# Mutating a nanobody against an expansin-like protein

The target was the expansin-like EG45 domain-containing protein from Pentapetalae.

Target sequence: MSKPSSLHLLPWLPTFFLFAHLFHASLADLGTASQYSPPYTPTECYGSDATQFPSSNFFAAAGEGIWDNGAACGRQYLISCINSILPRACKHGETIQIKIVDRAQTALSKPIKEGTTMVLSNAALAAIADPNAPSLNIDFRQV

Starting nanobody, numbered sequentially: DVQLVESGGGLVQPGGSLRLSCAASESIFNNNNMAWYRQGPGEQRELVAVISSRGSTYYADSVKGRFTISRDNAKNMVYLLMSNLRPEDTAVYYCNRISGGPWGQGTQVTVSS

The predicted pose of the binder on its target:
Amino acid sequence: MSKPSSLHLLPWLPTFFLFAHLFHASLADLGTASQYSPPYTPTECYGSDATQFPSSNFFAAAGEGIWDNGAACGRQYLISCINSILPRACKHGETIQIKIVDRAQTALSKPIKEGTTMVLSNAALAAIADPNAPSLNIDFRQV
Amino acid sequence: DVQLVESGGGLVQPGGSLRLSCAASESIFNNNNMAWYRQGPGEQRELVAVISSRGSTYYADSVKGRFTISRDNAKNMVYLLMSNLRPEDTAVYYCNRISGGPWGQGTQVTVSS
């Protein structure tokens, strides 16, 4: 079998346990995404402060399933497109990192499809899919 | 280490069955959603089936009800049981994590009478 998956084999468990937490990757999960268009401010996370938006323009508004009572603000995810109702919409193998800047429920601009796990900026969606896709199934993982 | 090794392909008649296997390295497999893709002659690679890190599954409409994806987390293995095969299922089949990375060589499935 493979090497031990547990890091508790070491006698310095308290210190090693702290470092082991720093090395654990989060689980990738399945979700959905739609997109929204400008205006992107004001946001529930940052109000009118657009300096909080990543320079990549890869940002999103959190759906209620990941909003986490506002703790979602500033969280970053690696996301990839699985498929869409638009045939062949995904750019398979493309992965981007997005930052949560808003709550989808209260965002000024409404998404093409409501109720998704997250709502991507136009730039973020276009990086992983056909920009005409109304929604995507996505792979996502917090980083 | 070995990245991805697909196996189990072959020549079958229409209506036949095959079981594909994928051995993945820990870095590709652990905590990732895994998928099978296929690429037919002159076509782009397309998604066939997904199995999440938690075991949830999704299938392309063209294979729903005929194919079953599964995973063995202890062995870092992903499987695709293909039943009631049709000529249009002819392709090279690849596995990978959804987020991408290096591809294996794939395994050829050919369905012809």
């Amino acid at each position: 079998m493979s090497k031990p998956s547990s890091l508790h084999l070491l006698p310095w468990l308290p210190t090693f346990f702290l470092f082991a937490h720093l090395f654990h990757a989060s689980l990738a999960d399945l979700g959905t995404a739609s997109q929204y268009s400008p205006p992107y401010t004001p946001t529930e996370c940052y109000g009118s402060d657009a300096t909080q938006f990543p320079s990549s323009n890869f940002f999103a508004a959190a759906g209620e399933g990941i909003w986490d009572n506002g703790a979602a603000c500033g969280r970053q995810y690696l996301i990839s497109c699985i498929n869409s109702i638009l045939p062949r919409a995904c750019k398979h193998g493309e992965t981007i990192q997005i930052k949560i800047v808003d709550r989808a429920q209260t965002a000024l601009s409404k998404p093409i499809k409501e109720g998704t796990t997250m709502v991507l900026s136009n730039a973020a969606l276009a990086a992983i899919a056909d920009p005409n896709a109304p929604s995507l199934n996505i792979d996502f993982r917090q980083v | 280490d070995v990245q991805l090794v697909e196996s189990g392909g072959g020549l079958v008649q229409p209506g036949g069955s095959l079981r594909l296997s994928c051995a993945a390295s820990e870095s590709i497999f652990n905590n990732n959603n895994m998928a099978w893709y296929r690429q037919g002659p002159g076509e782009q690679r397309e998604l066939v089936a997904v199995i999440s890190s938690r075991g949830s599954t999704y299938y392309a409409d063209s294979v729903k009800g005929r194919f079953t994806i599964s995973r063995d987390n202890a062995k870092n293995m992903v499987y695709l049981l293909m039943s009631n095969l049709r000529p249009e299922d002819t392709a090279v089949y690849y596995c990978n994590r959804i987020s991408g990375g290096p591809w294996g060589q794939g395994t050829q499935v050919t369905v012809s009478s």

All structures and binding effects described here were computed; none were measured.

## CDR1 and its partners across the binding face

The first mutant, E26Y, replaced a CDR1 glutamate that had no lasting contact with the target. Predicted binding was comparable to that of the starting design, which remained the baseline. The tyrosine found no steady partner either, suggesting that this position lay outside the interface.

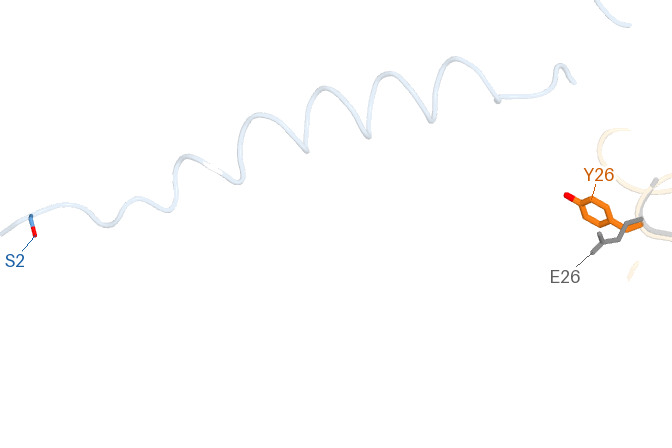
E26Y is shown with target Ser2, the old side chain in gray, the new in orange and the target in blue. Dashes in these pictures mark polar contacts in a single prediction; the text counts only contacts that most of the models share.

N33R+S99T changed a CDR1 asparagine that lay against target Ala28 and Leu30 and hydrogen-bonded to Asp139 and the Asp29 backbone, plus a CDR3 serine that grazed target Ser80, Gly93, Thr95 and Asp139. In predicted binding, the baseline had a large advantage. The mutant could not be placed reliably; arginine may have been too long for the asparagine's niche, though either mutation could have been responsible.

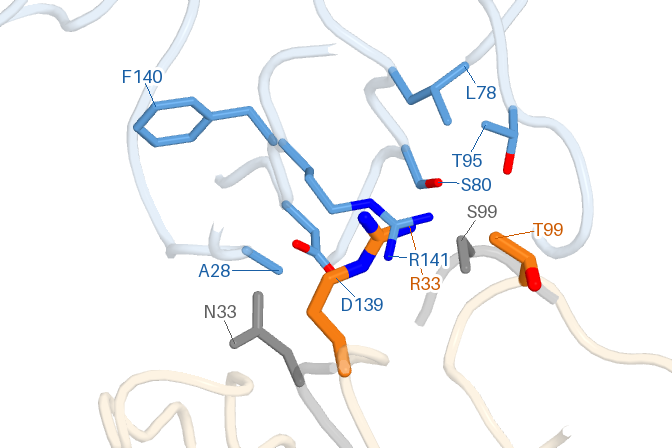
N33R+S99T is shown with target residues including Ala28, Ser80, Thr95 and Asp139.

In N31T+S52R, the original CDR1 asparagine touched target Leu27 and used its backbone to hydrogen-bond with Ala28 and Arg141, while the CDR2 serine rested on target Leu30. Modelled with the target, this mutant seemed a far weaker binder. No convincing pose emerged, perhaps because arginine crowded target Leu30, although neither mutation was tested alone.

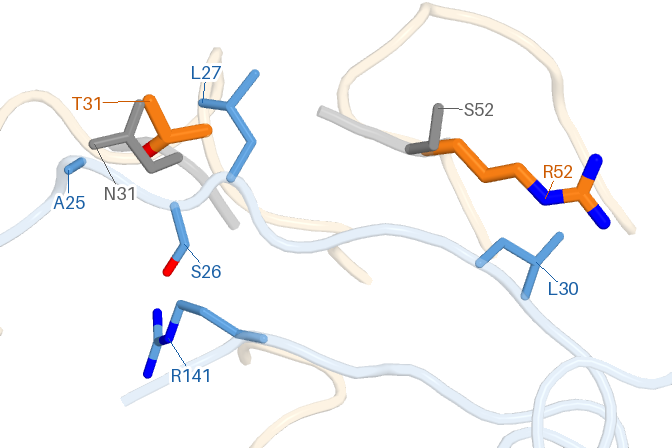
N31T+S52R is shown with target residues including Leu27, Leu30 and Arg141.

R54W+I98T replaced a CDR2 arginine salt-bridged to target Asp29 and a CDR3 isoleucine packed against target Ile82 and Asp139. The mutant ranked below the baseline in predicted binding. Its placement was uncertain, and losing either the charge pair or some hydrophobic bulk could explain the drop.

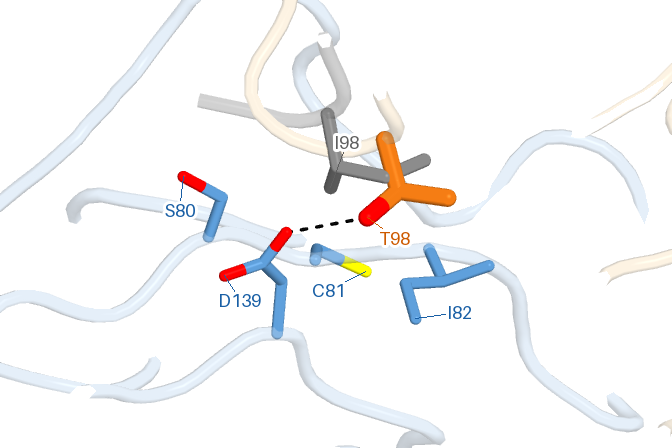
I98T is shown with target Ser80, Cys81, Ile82 and Asp139.

N33F+S53G altered the asparagine bridging target Asp29 and Asp139, and a CDR2 serine hydrogen-bonded to the target Ala28 backbone. With both mutations, binding was expected to be far poorer. The model gave no dependable pose; neither replacement can form side-chain hydrogen bonds, which plausibly mattered.

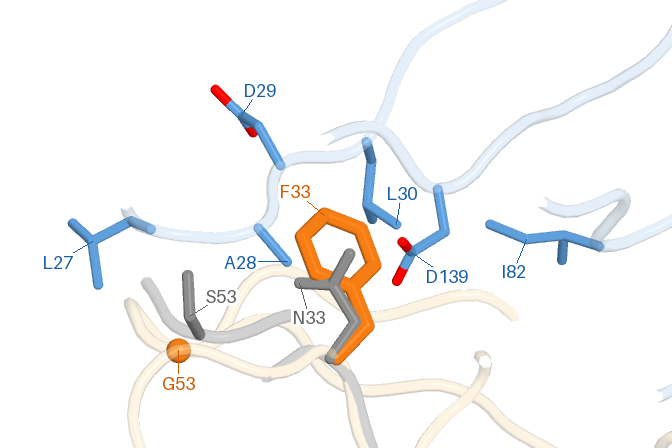
N33F+S53G is overlaid on the baseline pose, with target Leu27 through Leu30, Ile82 and Asp139.

## CDR2 at the target's Leu27–Asp29 stretch

E26Y+S53Q changed the peripheral glutamate and the same serine beside target Ala28. Against the baseline, the binding prediction was roughly a tie. Binder Tyr26 again had no steady partner, while Gln53 leaned on target Leu27, perhaps offsetting the lost hydrogen bond.

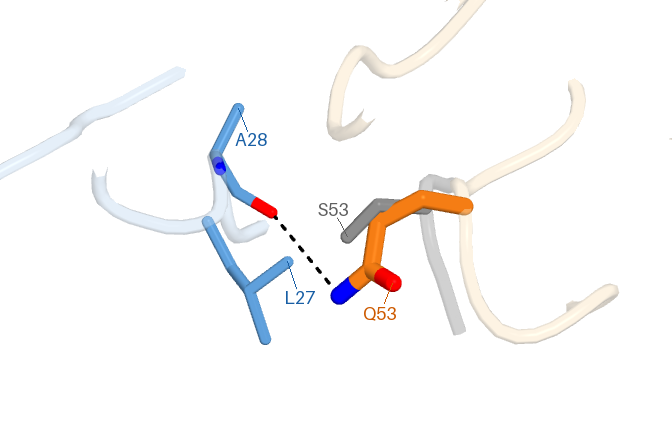
S53Q is shown with target Leu27 and Ala28.

S53R changed only that serine, the partner of the target Ala28 backbone. In the modelled complex, the mutant appeared a far stronger binder, and it became the baseline. Binder Arg53 kept the hydrogen bond, lay against target Leu27 and formed a salt bridge with target Asp29. Its aliphatic stem and charged tip apparently suited this mix of greasy and acidic surface.

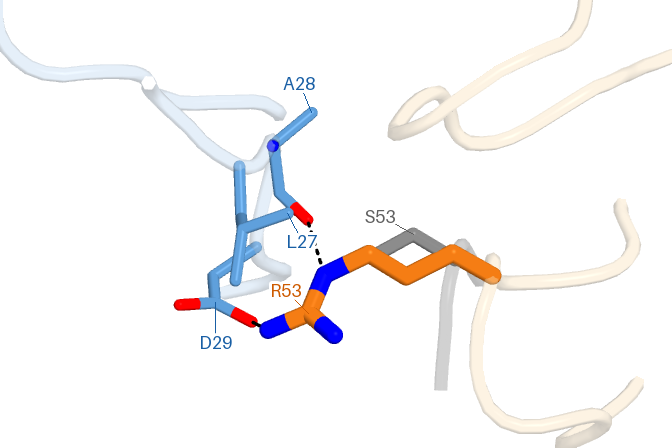
S53R is shown with target Leu27, Ala28 and Asp29.

## The CDRs along the target's strands

I98K+S99Y replaced the isoleucine against target Ile82 and Asp139, and the serine whose backbone now hydrogen-bonded to target Thr95. The mutant was predicted to rank far below the baseline as a binder. It had no well-defined pose; a charge beside hydrophobic target Ile82, or the tyrosine's bulk, may have interfered.

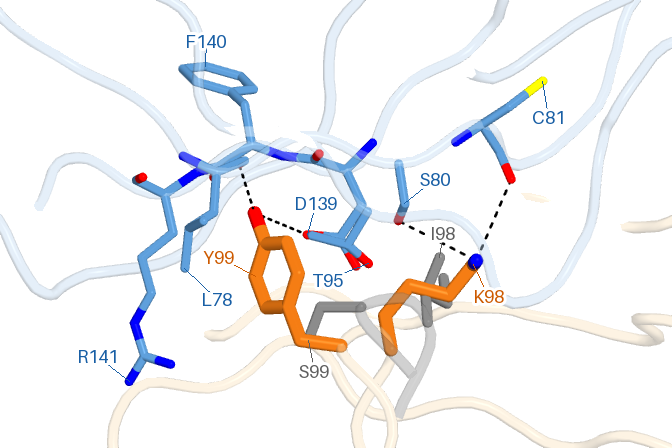
I98K+S99Y is shown with target residues including Ser80, Thr95 and Asp139.

N31G removed the side chain touching target Leu27, at a position whose backbone paired with target Ala28. Binding was expected to be comparable, and the baseline stood. Glycine lost the packing but kept the backbone hydrogen bond, suggesting that the side chain was dispensable.

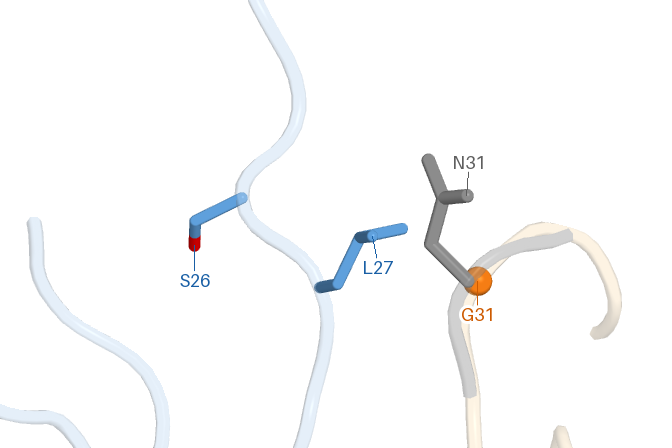
N31G is shown with target Ser26 and Leu27.

N33R+I98L changed neighbours of target Asp139: the asparagine also touching target Ala28 and Leu30, and the isoleucine also touching target Ile82. Computed binding favored the baseline by a wide margin. No trustworthy pose emerged. The recurrence of N33R cast suspicion on it without clearing the leucine.

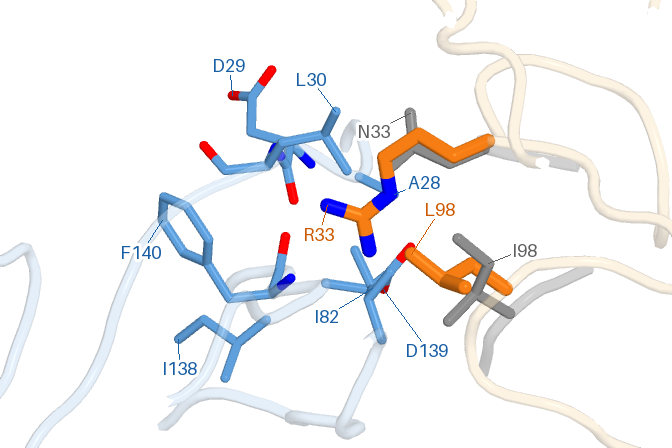
N33R+I98L is overlaid on the baseline pose, with target residues including Ala28, Leu30, Ile82 and Asp139.

R53K exchanged the arginine that engaged target Leu27, Ala28 and Asp29. As modelled, the mutant looked a far weaker binder. It could not be positioned reliably, so contacts offered no explanation, but positive charge alone seemed insufficient.

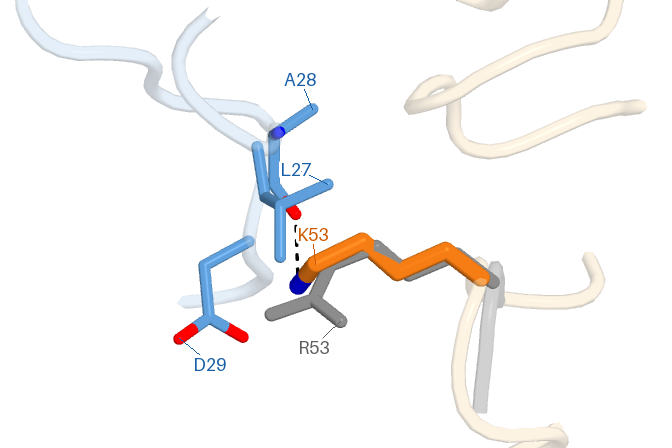
R53K is shown with target Leu27, Ala28 and Asp29.

N31G+Y58L removed the asparagine side chain on target Leu27 and replaced a CDR2 tyrosine then resting on target Leu30. The mutant ranked above the baseline in predicted binding, and both mutations were carried forward. Binder Gly31 kept its backbone bond, while Leu58 only brushed target Ile82 and Asn137. Since N31G alone had been neutral, the gain probably required Y58L, though the contacts did not show why.

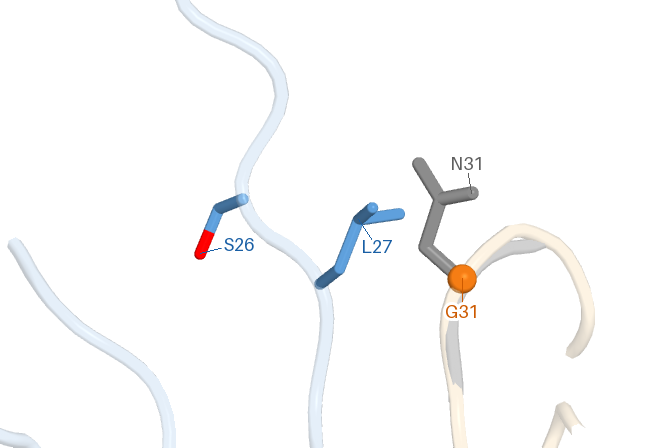
N31G, from N31G+Y58L, is shown with target Ser26 and Leu27.

N33F+I98K replaced the asparagine hydrogen-bonded to target Asp29 and Asp139 and the isoleucine covering target Ile82. With these mutations, binding was predicted to be far poorer. The pose was unresolved. Each had appeared in another unfavorable pair, consistent with a need for a compact polar side chain at binder position 33 and a hydrophobic one at 98.

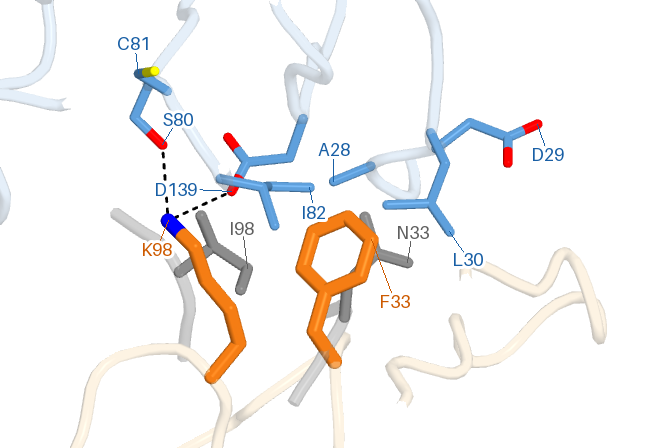
N33F+I98K is shown with target residues including Asp29, Leu30, Ile82 and Asp139.

## CDR3 beside target Gly93

G100Y added a side chain where CDR3 only skimmed target Gly93. The predicted comparison was about even, leaving the baseline unchanged. Binder Tyr100 lay against target His92 and Gly93 and hydrogen-bonded to the latter's backbone. Meanwhile, binder Tyr37 lost contact with target His92, and binder Ser99 traded its bond to target Thr95 for one to Ser80, so gains and losses may have cancelled.

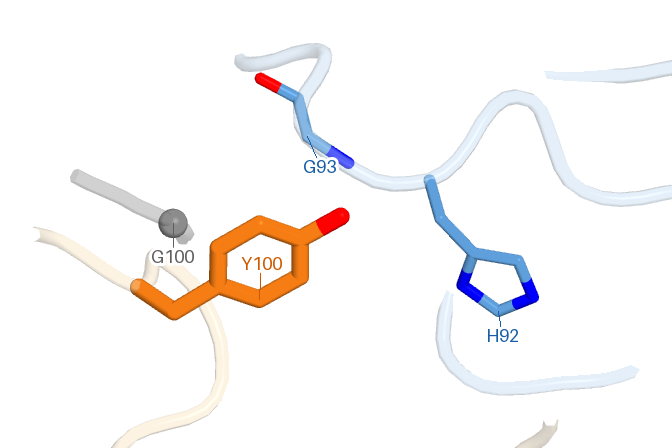
G100Y is shown with target His92 and Gly93.

## Around target Asp29 and Leu30

R54Y replaced the arginine paired with target Asp29. In the model, this mutant seemed a much weaker binder. Tyrosine scarcely reached the aspartate, pointing to the lost salt bridge as the cause, consistent with R54W+I98T.

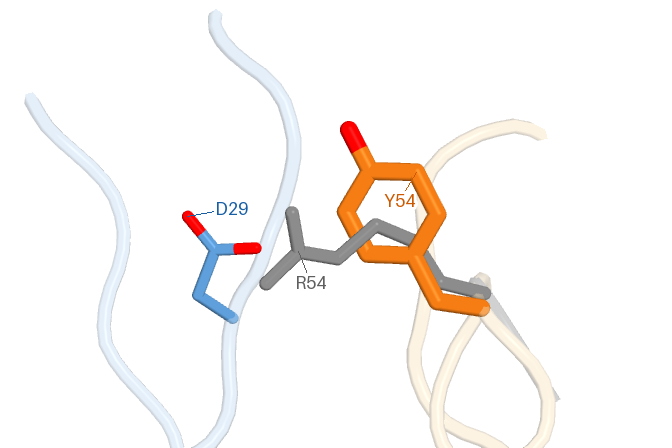
R54Y is shown with target Asp29.

S52T+L58F enlarged the serine on target Leu30 and the leucine grazing target Ile82 and Asn137. Predicted binding placed it far below the baseline. Both new side chains pressed on target Leu30, while binder Asn33 lost its packing against target Ala28 and Leu30 and its bond to the Asp29 backbone. The added bulk may have displaced that asparagine.

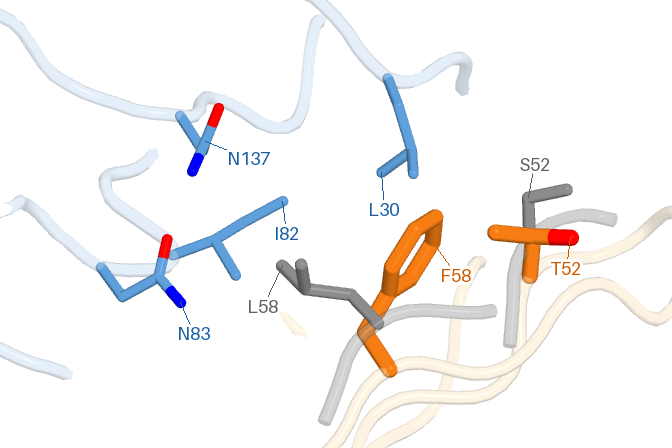
S52T+L58F is shown with target Leu30, Ile82, Asn83 and Asn137.

N32D+R53V changed a CDR1 asparagine hydrogen-bonded to target Arg141 and the arginine spanning target Leu27 to Asp29. Binding was expected to be far poorer. Binder Asp32 formed a salt bridge with target Arg141, which also gained a bond to the binder's Gly31 backbone, but binder Val53 hardly touched target Leu27 and Ala28. Losing the arginine's contacts may have outweighed those gains, though the mutations were not separated.

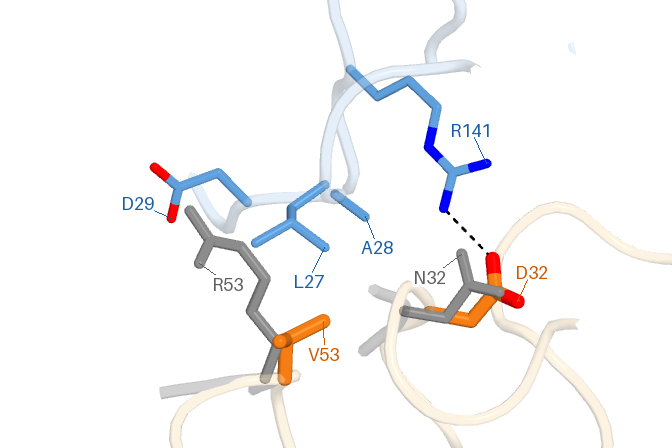
N32D+R53V is shown with target Leu27, Ala28, Asp29 and Arg141.

## CDR2 and the CDR3 edge

R53S+S99N replaced that same arginine on target Leu27 to Asp29, and the serine whose backbone bonded to target Thr95. The predicted advantage went to the mutant, which became the baseline. Binder Asn99 lay against target Gly93 and hydrogen-bonded to Ser80, Thr95 and the backbones of Gly93 and Glu94, whereas binder Ser53 merely grazed target Leu27 and Ala28.

Elsewhere, binder Gly31 and Val50 gained contacts with target Arg141 and Leu30, respectively, while binder Tyr37 and Leu47 lost theirs with target His92 and Ile82. Because arginine had earlier beaten serine at position 53, the new amide's hydrogen bonds were the likelier source of the gain, although S99N was never tested alone.

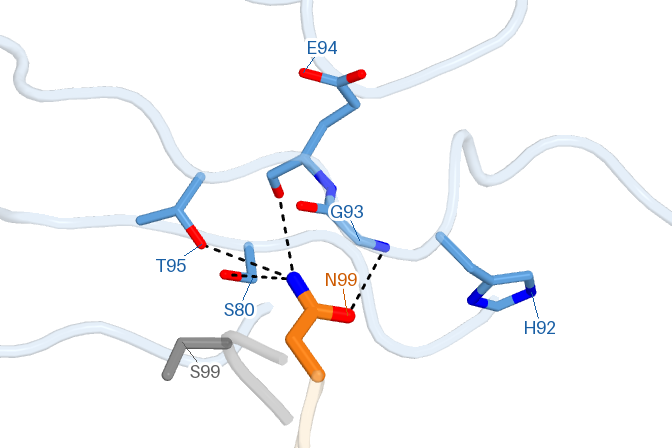
S99N is shown with target Ser80 and His92 through Thr95.

## What the target's surface favored

The best design carried N31G+Y58L+S99N. It had a confidently modelled interface and was predicted to bind far better than the start.

Final sequence: DVQLVESGGGLVQPGGSLRLSCAASESIFNGNNMAWYRQGPGEQRELVAVISSRGSTLYADSVKGRFTISRDNAKNMVYLLMSNLRPEDTAVYYCNRINGGPWGQGTQVTVSS

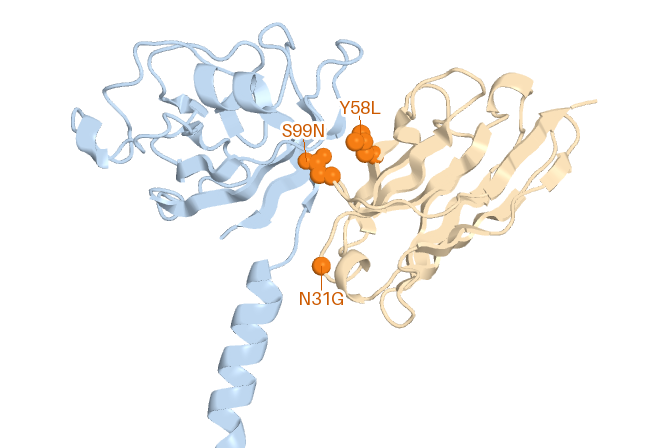
The final complex is shown with the target pale blue, the binder pale orange and side chains differing from the start as orange spheres.

The predictions favored a close fit along target Ala28 to Leu30: a compact, hydrogen-bonding Asn33 on the binder that also reached target Asp139, a small Ser52, and Arg54 paired with target Asp29. Binder position 31 seemed to need only its backbone, while Asn32 supplied a polar partner for target Arg141. In CDR3, they favored hydrophobic Ile98 over target Ile82 and the Asn99 amide against the target's Gly93–Thr95 loop. Binder Leu58 featured in better designs than aromatic residues there. Arginine helped at binder position 53, where lysine could not substitute, but serine sufficed alongside Asn99.

The predictions argued against aromatic replacements for binder Arg54 and, on evidence from paired mutations only, against bulk at positions 33 and 52 or lysine at 98. Tyrosines at the binder's peripheral positions 26 and 100 brought no clear predicted benefit.